The target is Fe-S-cluster-containing hydrogenase component 2 from Bacillota, or possibly one domain of it.

Target sequence: MATKMVGIKEKCVGCRICELACSINLEGVFNPKLSKIQIERGKGALDLPHVCYQCEKAACSQVCPVDAIEMEEDTGIWRLDKEACIGCGTCIDACPYGAIFMEPNNRYAIKCEICEDLHCKESCPNGALELQK

Starting design, a minibinder of 63 residues: QKERKIIYKQRYIYNKKDMIKMYKFVLKYIKKGKFTKEDYYNVKEIFIDNYKKLKKLKKLILQ

Predicted structure:
């Protein structure tokens, strides 16, 4: 059973600390556009955390024209190969959770792949990010 | 309704506290000289965005 990171909108207050924690840990820079979790400002000041759901039937993988998104057998985690990715954005459009993003220079898509450190979860002051199996 | 205002007030309080936590989180990385000009502008953008949200929440509470 694949581990997934779940964003709990009822607990999210939109501080965006998780975006800073993710990008500094994985990319070495504070850059929300490189974060694998991104917060959408919603209606009525409600905010929605977008993080990859690790779907069993991954629409992103099914629509990728270069097969850059494949499941890792050991973990069941869908991985995006940025070197294979051509930056077409098809997976972004296909994701039902809006959880795939284009890196700032439009070179490749990015998504959460359940990193080892989970700094996004550790840094969330309101418990809005949970690991589920 | 009134249940929405309770939520807005709660989110206003938490959002203010969380901006302080964000500042402290960023300070951990400034200490090592790893804080570039690009990092500064990205962090500043988030602080500005969060401040705009606080203003929006205040308006919703006062309606």
């Amino acid at each position: 059973m694949a581990t997934k990171m779940v964003g709990i909108k009822e607990k999210c207050v939109g501080c965006r600390i998780c975006e800073l924690a993710c990008s500094i840990n994985l990319e070495g820079v504070f850059n929300p556009k490189l974060s694998k979790i991104q917060i959408e400002r919603g209606k009525g000041a409600l905010d929605l955390p977008h993080v990859c759901y690790q779907c069993e039937k991954a629409a992103c993988s099914q629509v990728c024209p270069v097969d850059a998104i494949e499941m890792e057998e050991d973990t069941g985690i869908w991985r995006l190969d940025k070197e294979a990715c051509i930056g077409c954005g098809t997976c972004i459009d296909a994701c039902p959770y809006g959880a795939i993003f284009m890196e700032p220079n439009n070179r490749y898509a990015i998504k959460c792949e359940i990193c080892e450190d989970l700094h996004c979860k550790e840094s969330c002051p309101n418990g809005a990010l949970e690991l589920q199996k | 309704q009134k249940e929405r205002k309770i939520i807005y007030k709660q989110r206003y309080i938490y959002n203010k506290k969380d901006m302080i936590k964000m500042y402290k989180f960023v300070l951990k990385y400034i200490k090592k000289g790893k804080f570039t000009k690009e990092d500064y502008y990205n962090v500043k953008e988030i602080f500005i965005d969060n401040y705009k949200k606080l203003k929006k929440l205040k308006k919703l509470i006062l309606q």

The site on the target includes a loop from C12 to R16, a helical surface bearing I17, L20 and I24, and the aromatic ring of F30. It also takes in the charged strand residues R41 and D47, the loop between them, and a separate loop carrying P125 and N126. The binder meets this surface with two helices and their connecting loop.

Every structure and binding effect described here, however plausible, is computed rather than measured. Each step makes changes to the best design so far, called the baseline, and is judged against it.

## Step 1: Y14Q, E38W, D49P

Together, Y14Q, E38W and D49P are predicted to be very unfavorable for binding. In the starting design, Y14 rests on target V13, E38 grazes target N31, and D49 forms salt bridges with target R16 and R41. The variant cannot be placed reliably on the target. Proline is a likely culprit, since it removes the charge and interrupts the backbone hydrogen bonding of the second helix. The starting design remains the baseline.

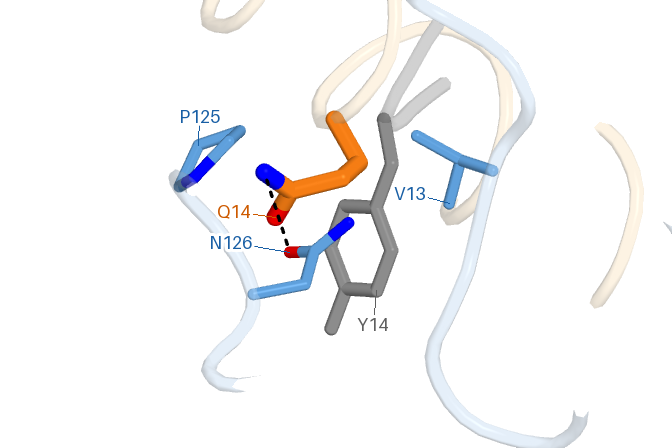
Y14Q, with the old side chain in gray, the new one in orange, and target V13, P125 and N126 in blue. Only one of the repeated predictions is pictured each time, with dashes for its possible hydrogen bonds; some don't hold up in repeat predictions, and the text doesn't count them.

## Step 2: K17R, M22L, F25E

The K17R, M22L and F25E changes seem to help predicted binding. K17 has no lasting partner, whereas R17 hydrogen-bonds to target N126. L22 keeps methionine's packing against target I17 and L20. E25 gives up phenylalanine's contacts with target L20, A21, I24 and F30, and binder V26 also leaves that ring. The new hydrogen bond may contribute, but the contacts do not explain a gain despite so much lost packing. All three changes enter the baseline.

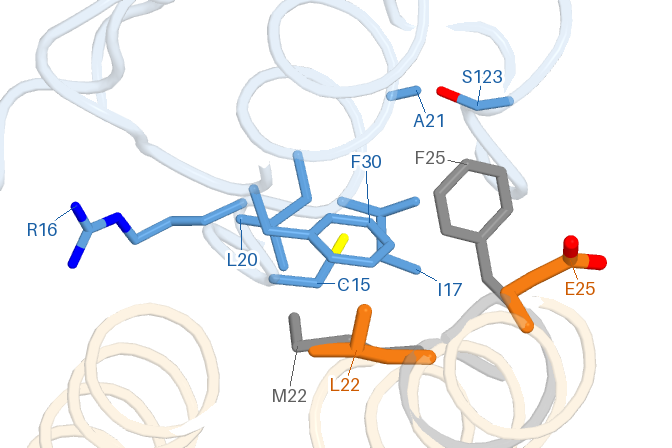
M22L and F25E beside target I17, L20, A21 and F30.

## Step 3: D18W, E38L, K53Q

For the binder carrying D18W, E38L and K53Q, modelled association is strongly disfavored relative to the baseline. D18 sits against target C15 and P125 and hydrogen-bonds to N126. The bulky tryptophan keeps only P125, and binder R17 loses its hydrogen bond too. Q53 replaces a salt bridge to target D47 with a hydrogen bond, while L38 finds no stable partner. Polar losses on both helices plausibly add up.

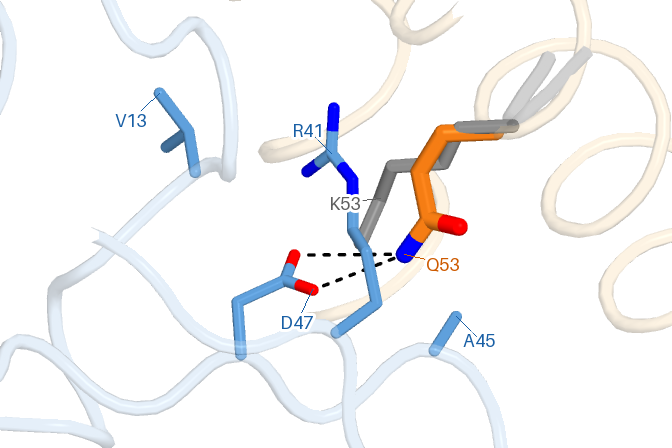
K53Q with target V13, R41, A45 and D47.

## Step 4: Y29L, F35V, I46R

With Y29L, F35V and I46R, computed binding comes out far weaker than for the baseline. Binder Y29 and F35 both lean on target F30, and I46 fits against target R16, L20 and P32. No dependable arrangement emerges for the variant. The smaller side chains may uncover F30, and arginine would bring a positive charge to a largely nonpolar spot beside target R16.

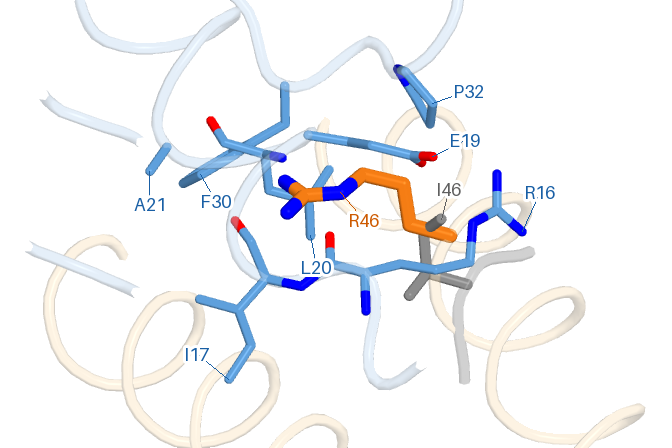
I46R, laid onto the earlier design's pose, near target R16, L20 and P32.

## Step 5: N15D, Y29D, L60A

According to the prediction, N15D, Y29D and L60A make the binder much worse at holding the target. In the baseline, N15 hydrogen-bonds to the backbone of target V13, Y29 covers target I24 and F30, and L60 touches target G44. Where the variant sits is uncertain. Aspartate has neither asparagine's hydrogen-bond donor nor tyrosine's ring, and alanine has little reach, so all three contacts could suffer.

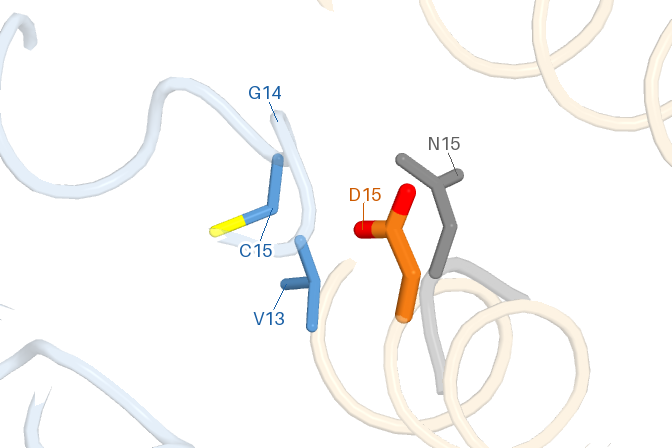
N15D beside target V13, G14 and C15.

## Step 6: Y8E, D39S, K56D

Of the baseline and the Y8E, D39S, K56D variant, the better predicted binder is the baseline, by far. Y8 lies on target A45, D39 packs against target F30 and bonds to its backbone, and K56 only brushes target G42. The variant has no trustworthy placement. Serine may be too short for the backbone bond, and two new acids may be unwelcome in the region around target D47.

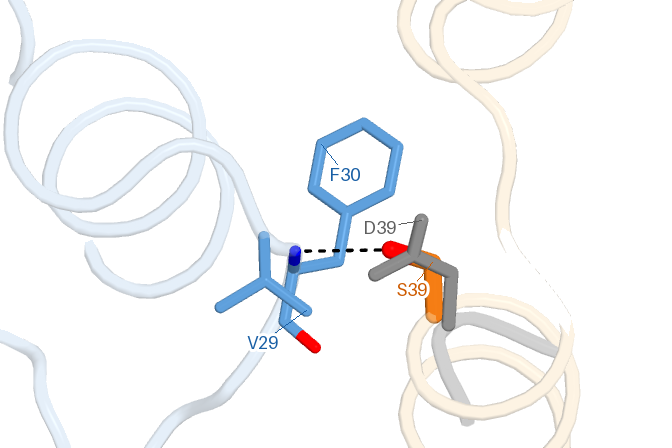
D39S next to target V29 and F30.

## Step 7: Y14F, D18G, V43A

The combination of Y14F, D18G and V43A is unfavorable for predicted binding. F14 keeps target V13 and adds P125 and N126, and A43 still touches target F30 as valine does. G18, however, barely reaches the target, and both positions 17 and 18 lose their hydrogen bonds to target N126. The added packing apparently cannot compensate, and flexible glycine may also loosen the first helix.

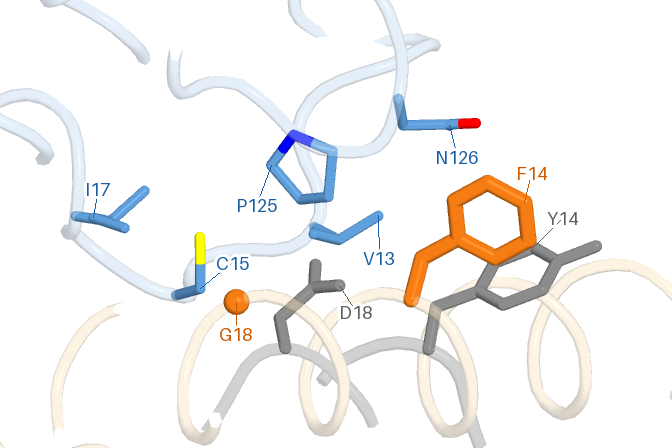
D18G and Y14F with target V13, C15, P125 and N126.

## Step 8: Y14L, E25M

The Y14L and E25M changes seem to help in the prediction. Leucine preserves tyrosine's contact with target V13. Where glutamate has no steady partner, M25 settles against target I17 and L20, and binder V26 regains target F30. A flexible nonpolar chain suits this hydrophobic surface, making M25 the likelier contributor, although neither change is tested alone. Both are carried into the baseline.

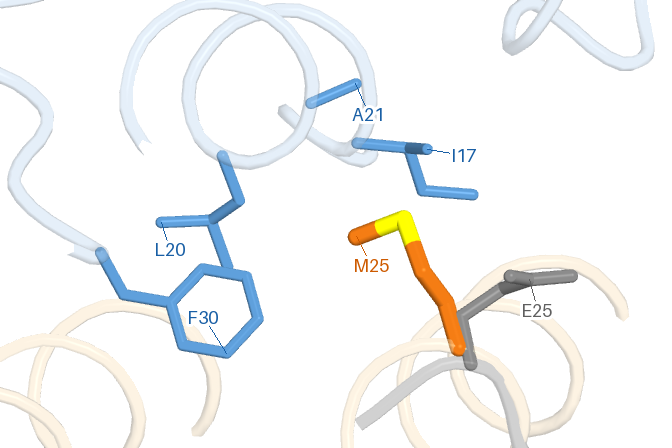
E25M facing target I17, L20, A21 and F30.

## Step 9: Y8F, D39F, K53Q

For the binder carrying Y8F, D39F and K53Q, predicted association is heavily disfavored relative to the new baseline. The variant's position is unresolved, so only the old contacts guide us. F8 retains a ring that could lie on target A45, but the F39 side chain cannot bond to the backbone of target F30, and Q53 cannot form a salt bridge with target D47. Those two losses are the more probable causes.

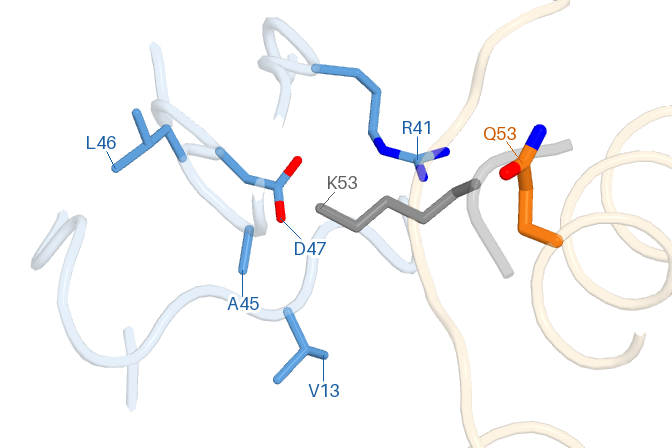
K53Q near target R41, A45, L46 and D47.

## Step 10: Y29V, N50R, L60V

With Y29V, N50R and L60V, modelled binding comes out much weaker than for the baseline. The compact N50 hydrogen-bonds to both target R41 and the backbone of target C15. Arginine would probably crowd this spot and repel R41. V29 lacks the ring that covers target I24 and F30 and cannot make tyrosine's bond to target N25, while V60 has less reach toward target G44. No reliable complex is available to separate these effects.

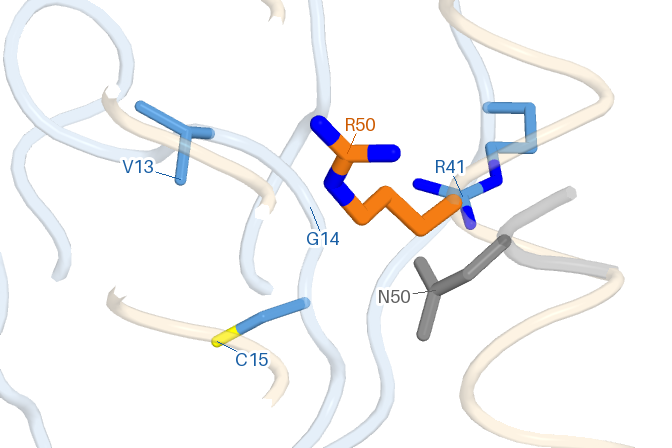
N50R, overlaid on the earlier design's pose, with target V13, G14, C15 and R41.

## Step 11: D18E, M25G, N50H

The prediction is that D18E, M25G and N50H make the binder far worse at holding the target. E18 keeps the charge and the contact with target P125 but loses C15 and N126, suggesting that length matters here. G25 abandons target I17 and L20. H50 still touches target C15 but makes neither of asparagine's hydrogen bonds. Any of these losses could contribute.

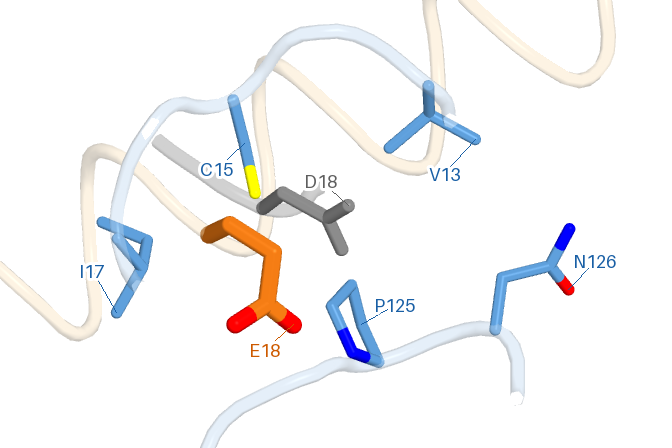
D18E beside target C15, P125 and N126.

## Step 12: L14D, D39F, I46V

Between the baseline and the L14D, D39F, I46V variant, the baseline is expected to bind better. D14 stays on target V13, though it now sets a charge against a nonpolar side chain. F39 retains packing with target F30 without the backbone bond. The shorter V46 keeps target R16 and L20 but misses P32. Binder L22 also loses target L20, and binder F35 loses F30, suggesting a generally looser hydrophobic patch.

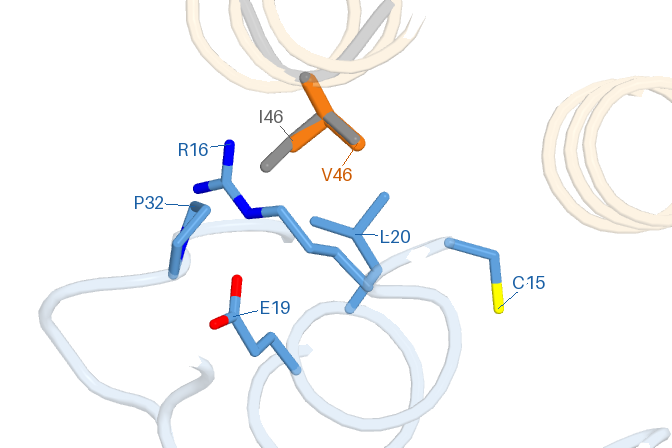
I46V among target R16, L20 and P32.

## Step 13: L22N, F35L, L57R

Taken together, L22N, F35L and L57R are highly unfavorable for computed binding. The polar N22 keeps target I17 but trades L20 for C15. L35 remains on target F30, while R57 loses leucine's contact with target A45. Binder N15, R17 and D18 all lose their hydrogen bonds to the target, so a poorer fit at position 22 may be unsettling the first helix.

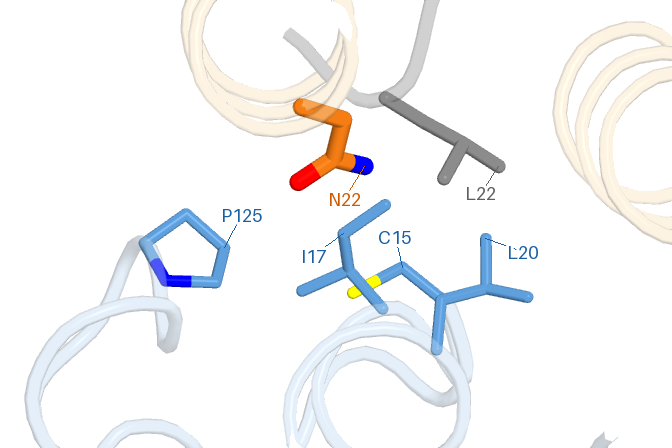
L22N with target C15, I17, L20 and P125.

## Step 14: R11K, K53Q

The R11K and K53Q changes seem to hurt predicted binding. K11 keeps arginine's contact with target V13 and adds a salt bridge to D47 and a bond to the A45 backbone. Position 53 loses those same two interactions, though glutamine still hydrogen-bonds to target D47, and binder Y8 comes off A45. Supplying the lysine from the other helix apparently does not replace K53.

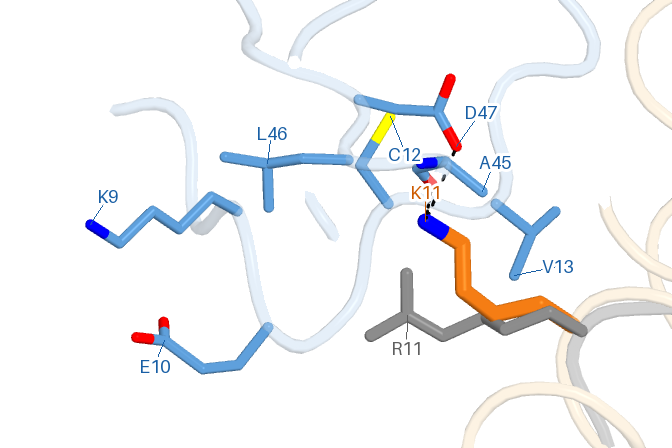
R11K near target V13, A45 and D47.

## Step 15: D18A, L22F, V43I

For the binder carrying D18A, L22F and V43I, computed association is strongly disfavored relative to the baseline. A18 retains target C15 but loses P125 and N126, and binder R17 also lets go of N126. F22 and I43 keep their predecessors' partners, yet binder V26 separates from target F30. Both the missing hydrogen bonds and the extra bulk may be responsible.

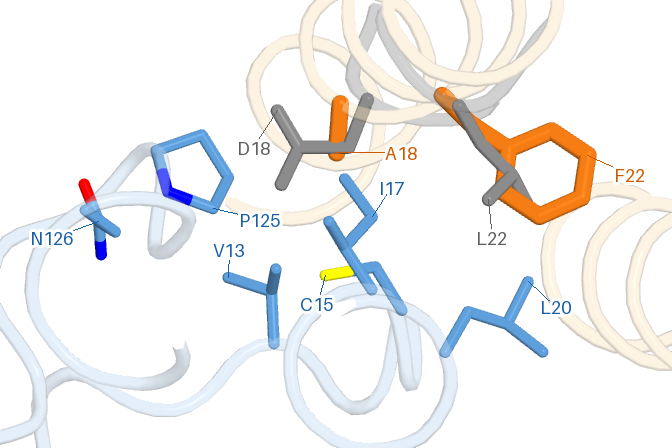
D18A and L22F with target C15, I17, L20, P125 and N126.

## Step 16: R11K, K21I

With R11K and K21I, predicted binding comes out about equal to the baseline, which is kept. K11 again gains a salt bridge to target D47 and bonds to the target backbone at C12 and A45. I21 adds target I17 to lysine's contact with P125, but binder L57 and L60 lose target A45 and G44, perhaps cancelling the gains. That R11K is tolerated here points toward K53Q as the liability in step 14.

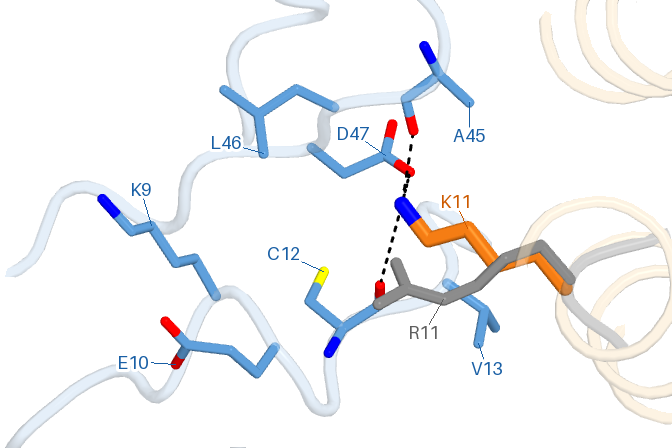
R11K alongside target C12, V13, A45 and D47.

## Step 17: R11Q, L22F, D49E

According to the prediction, R11Q, L22F and D49E leave the binder much worse at holding the target. Position 11 moves from target V13 to A45. F22 still meets target I17 and L20, and E49 preserves the salt bridges to target R16 and R41. Elsewhere, binder N15 loses its backbone bond, and binder V26 and N42 lose target F30 and N31, respectively. Those last two losses also accompany L22F in step 15, hinting at crowding, but the contacts do not fully explain so large a drop.

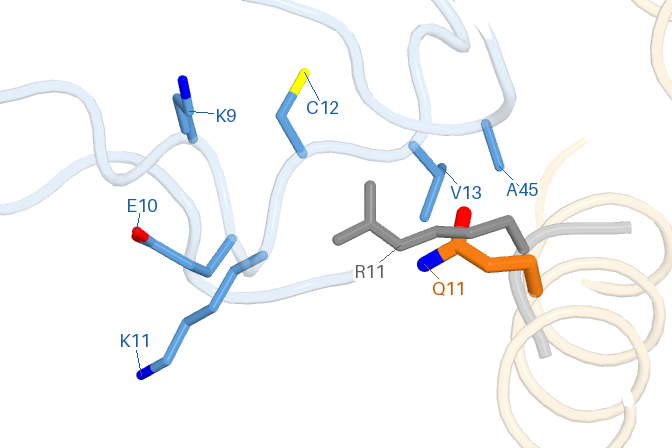
R11Q with target E10, C12, V13 and A45.

## Step 18: N15R, D39G, D49Y

Of the baseline and the N15R, D39G, D49Y variant, the better modelled binder is the baseline. R15 keeps the bond to target V13 and adds a bond to the G14 backbone and a salt bridge to D47. However, G39 forfeits the bond to target F30, and Y49 merely packs against target R16 and R41, although it bonds to D47. Binder N50 also loses its bond to R41. The lost salt bridges and hydrogen bonds seem to outweigh the new ones.

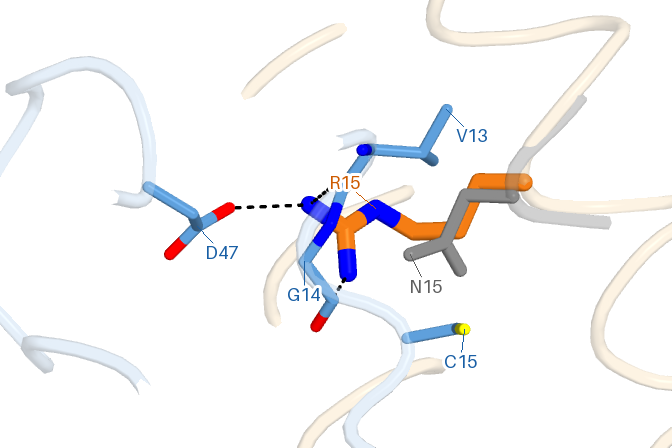
N15R beside target V13, G14, C15 and D47.

## Step 19: R11N, D18Y, L57F

The set of R11N, D18Y and L57F is predicted to be very unfavorable for binding. Y18 keeps aspartate's partners and adds target V13 and a bond to the P125 backbone, while F57 stays on target A45. The short N11 loses target V13, binder R17 loses target N126, and binder K53 loses its packing on target R41 and its bond to A45. The ring at position 18 may gain its contacts at the expense of other residues.

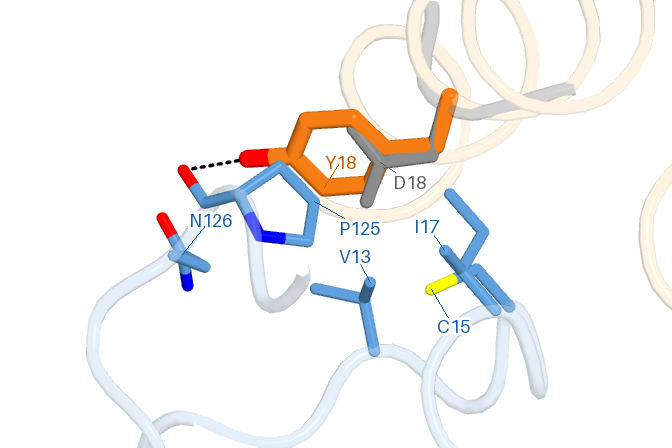
D18Y among target V13, C15, P125 and N126.

## The resulting design

The best design overall comes from step 8. It differs from the start by Y14L, K17R, M22L and F25M, and it is predicted to bind far better, with a confidently modelled interface.

Final sequence: QKERKIIYKQRYILNKRDMIKLYKMVLKYIKKGKFTKEDYYNVKEIFIDNYKKLKKLKKLILQ

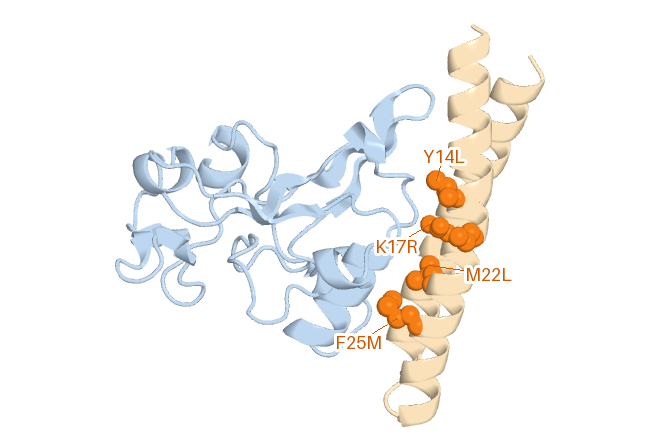
The whole final complex, with the target in pale blue, the binder in pale orange, and side chains that differ from the start as orange spheres.

Because the changes always come in groups, the preferences at single positions are inferences. The predictions favor nonpolar cover for the target's hydrophobic surface: leucine at binder position 22 and methionine at 25 over target I17 and L20, leucine at 14 on target V13, and isoleucine at 46 reaching target P32. Binder V26, Y29, F35 and V43 gather around target F30.

They also favor closely fitted polar side chains around that patch. Binder R17 and D18 bond to target N126, while binder N15, D39 and N50 bond to the target backbone. An acid at position 49 pairs with target R16 and R41, and lysine at 53 pairs with target D47.

The predictions argue against replacing binder D18, D39 or D49, neutralizing K53, removing the rings at 29 and 35, enlarging 22 or 50, and putting proline or glycine into the helices. They favor a new contact only when the interface as a whole benefits, since several variants gain contacts locally and still fare worse.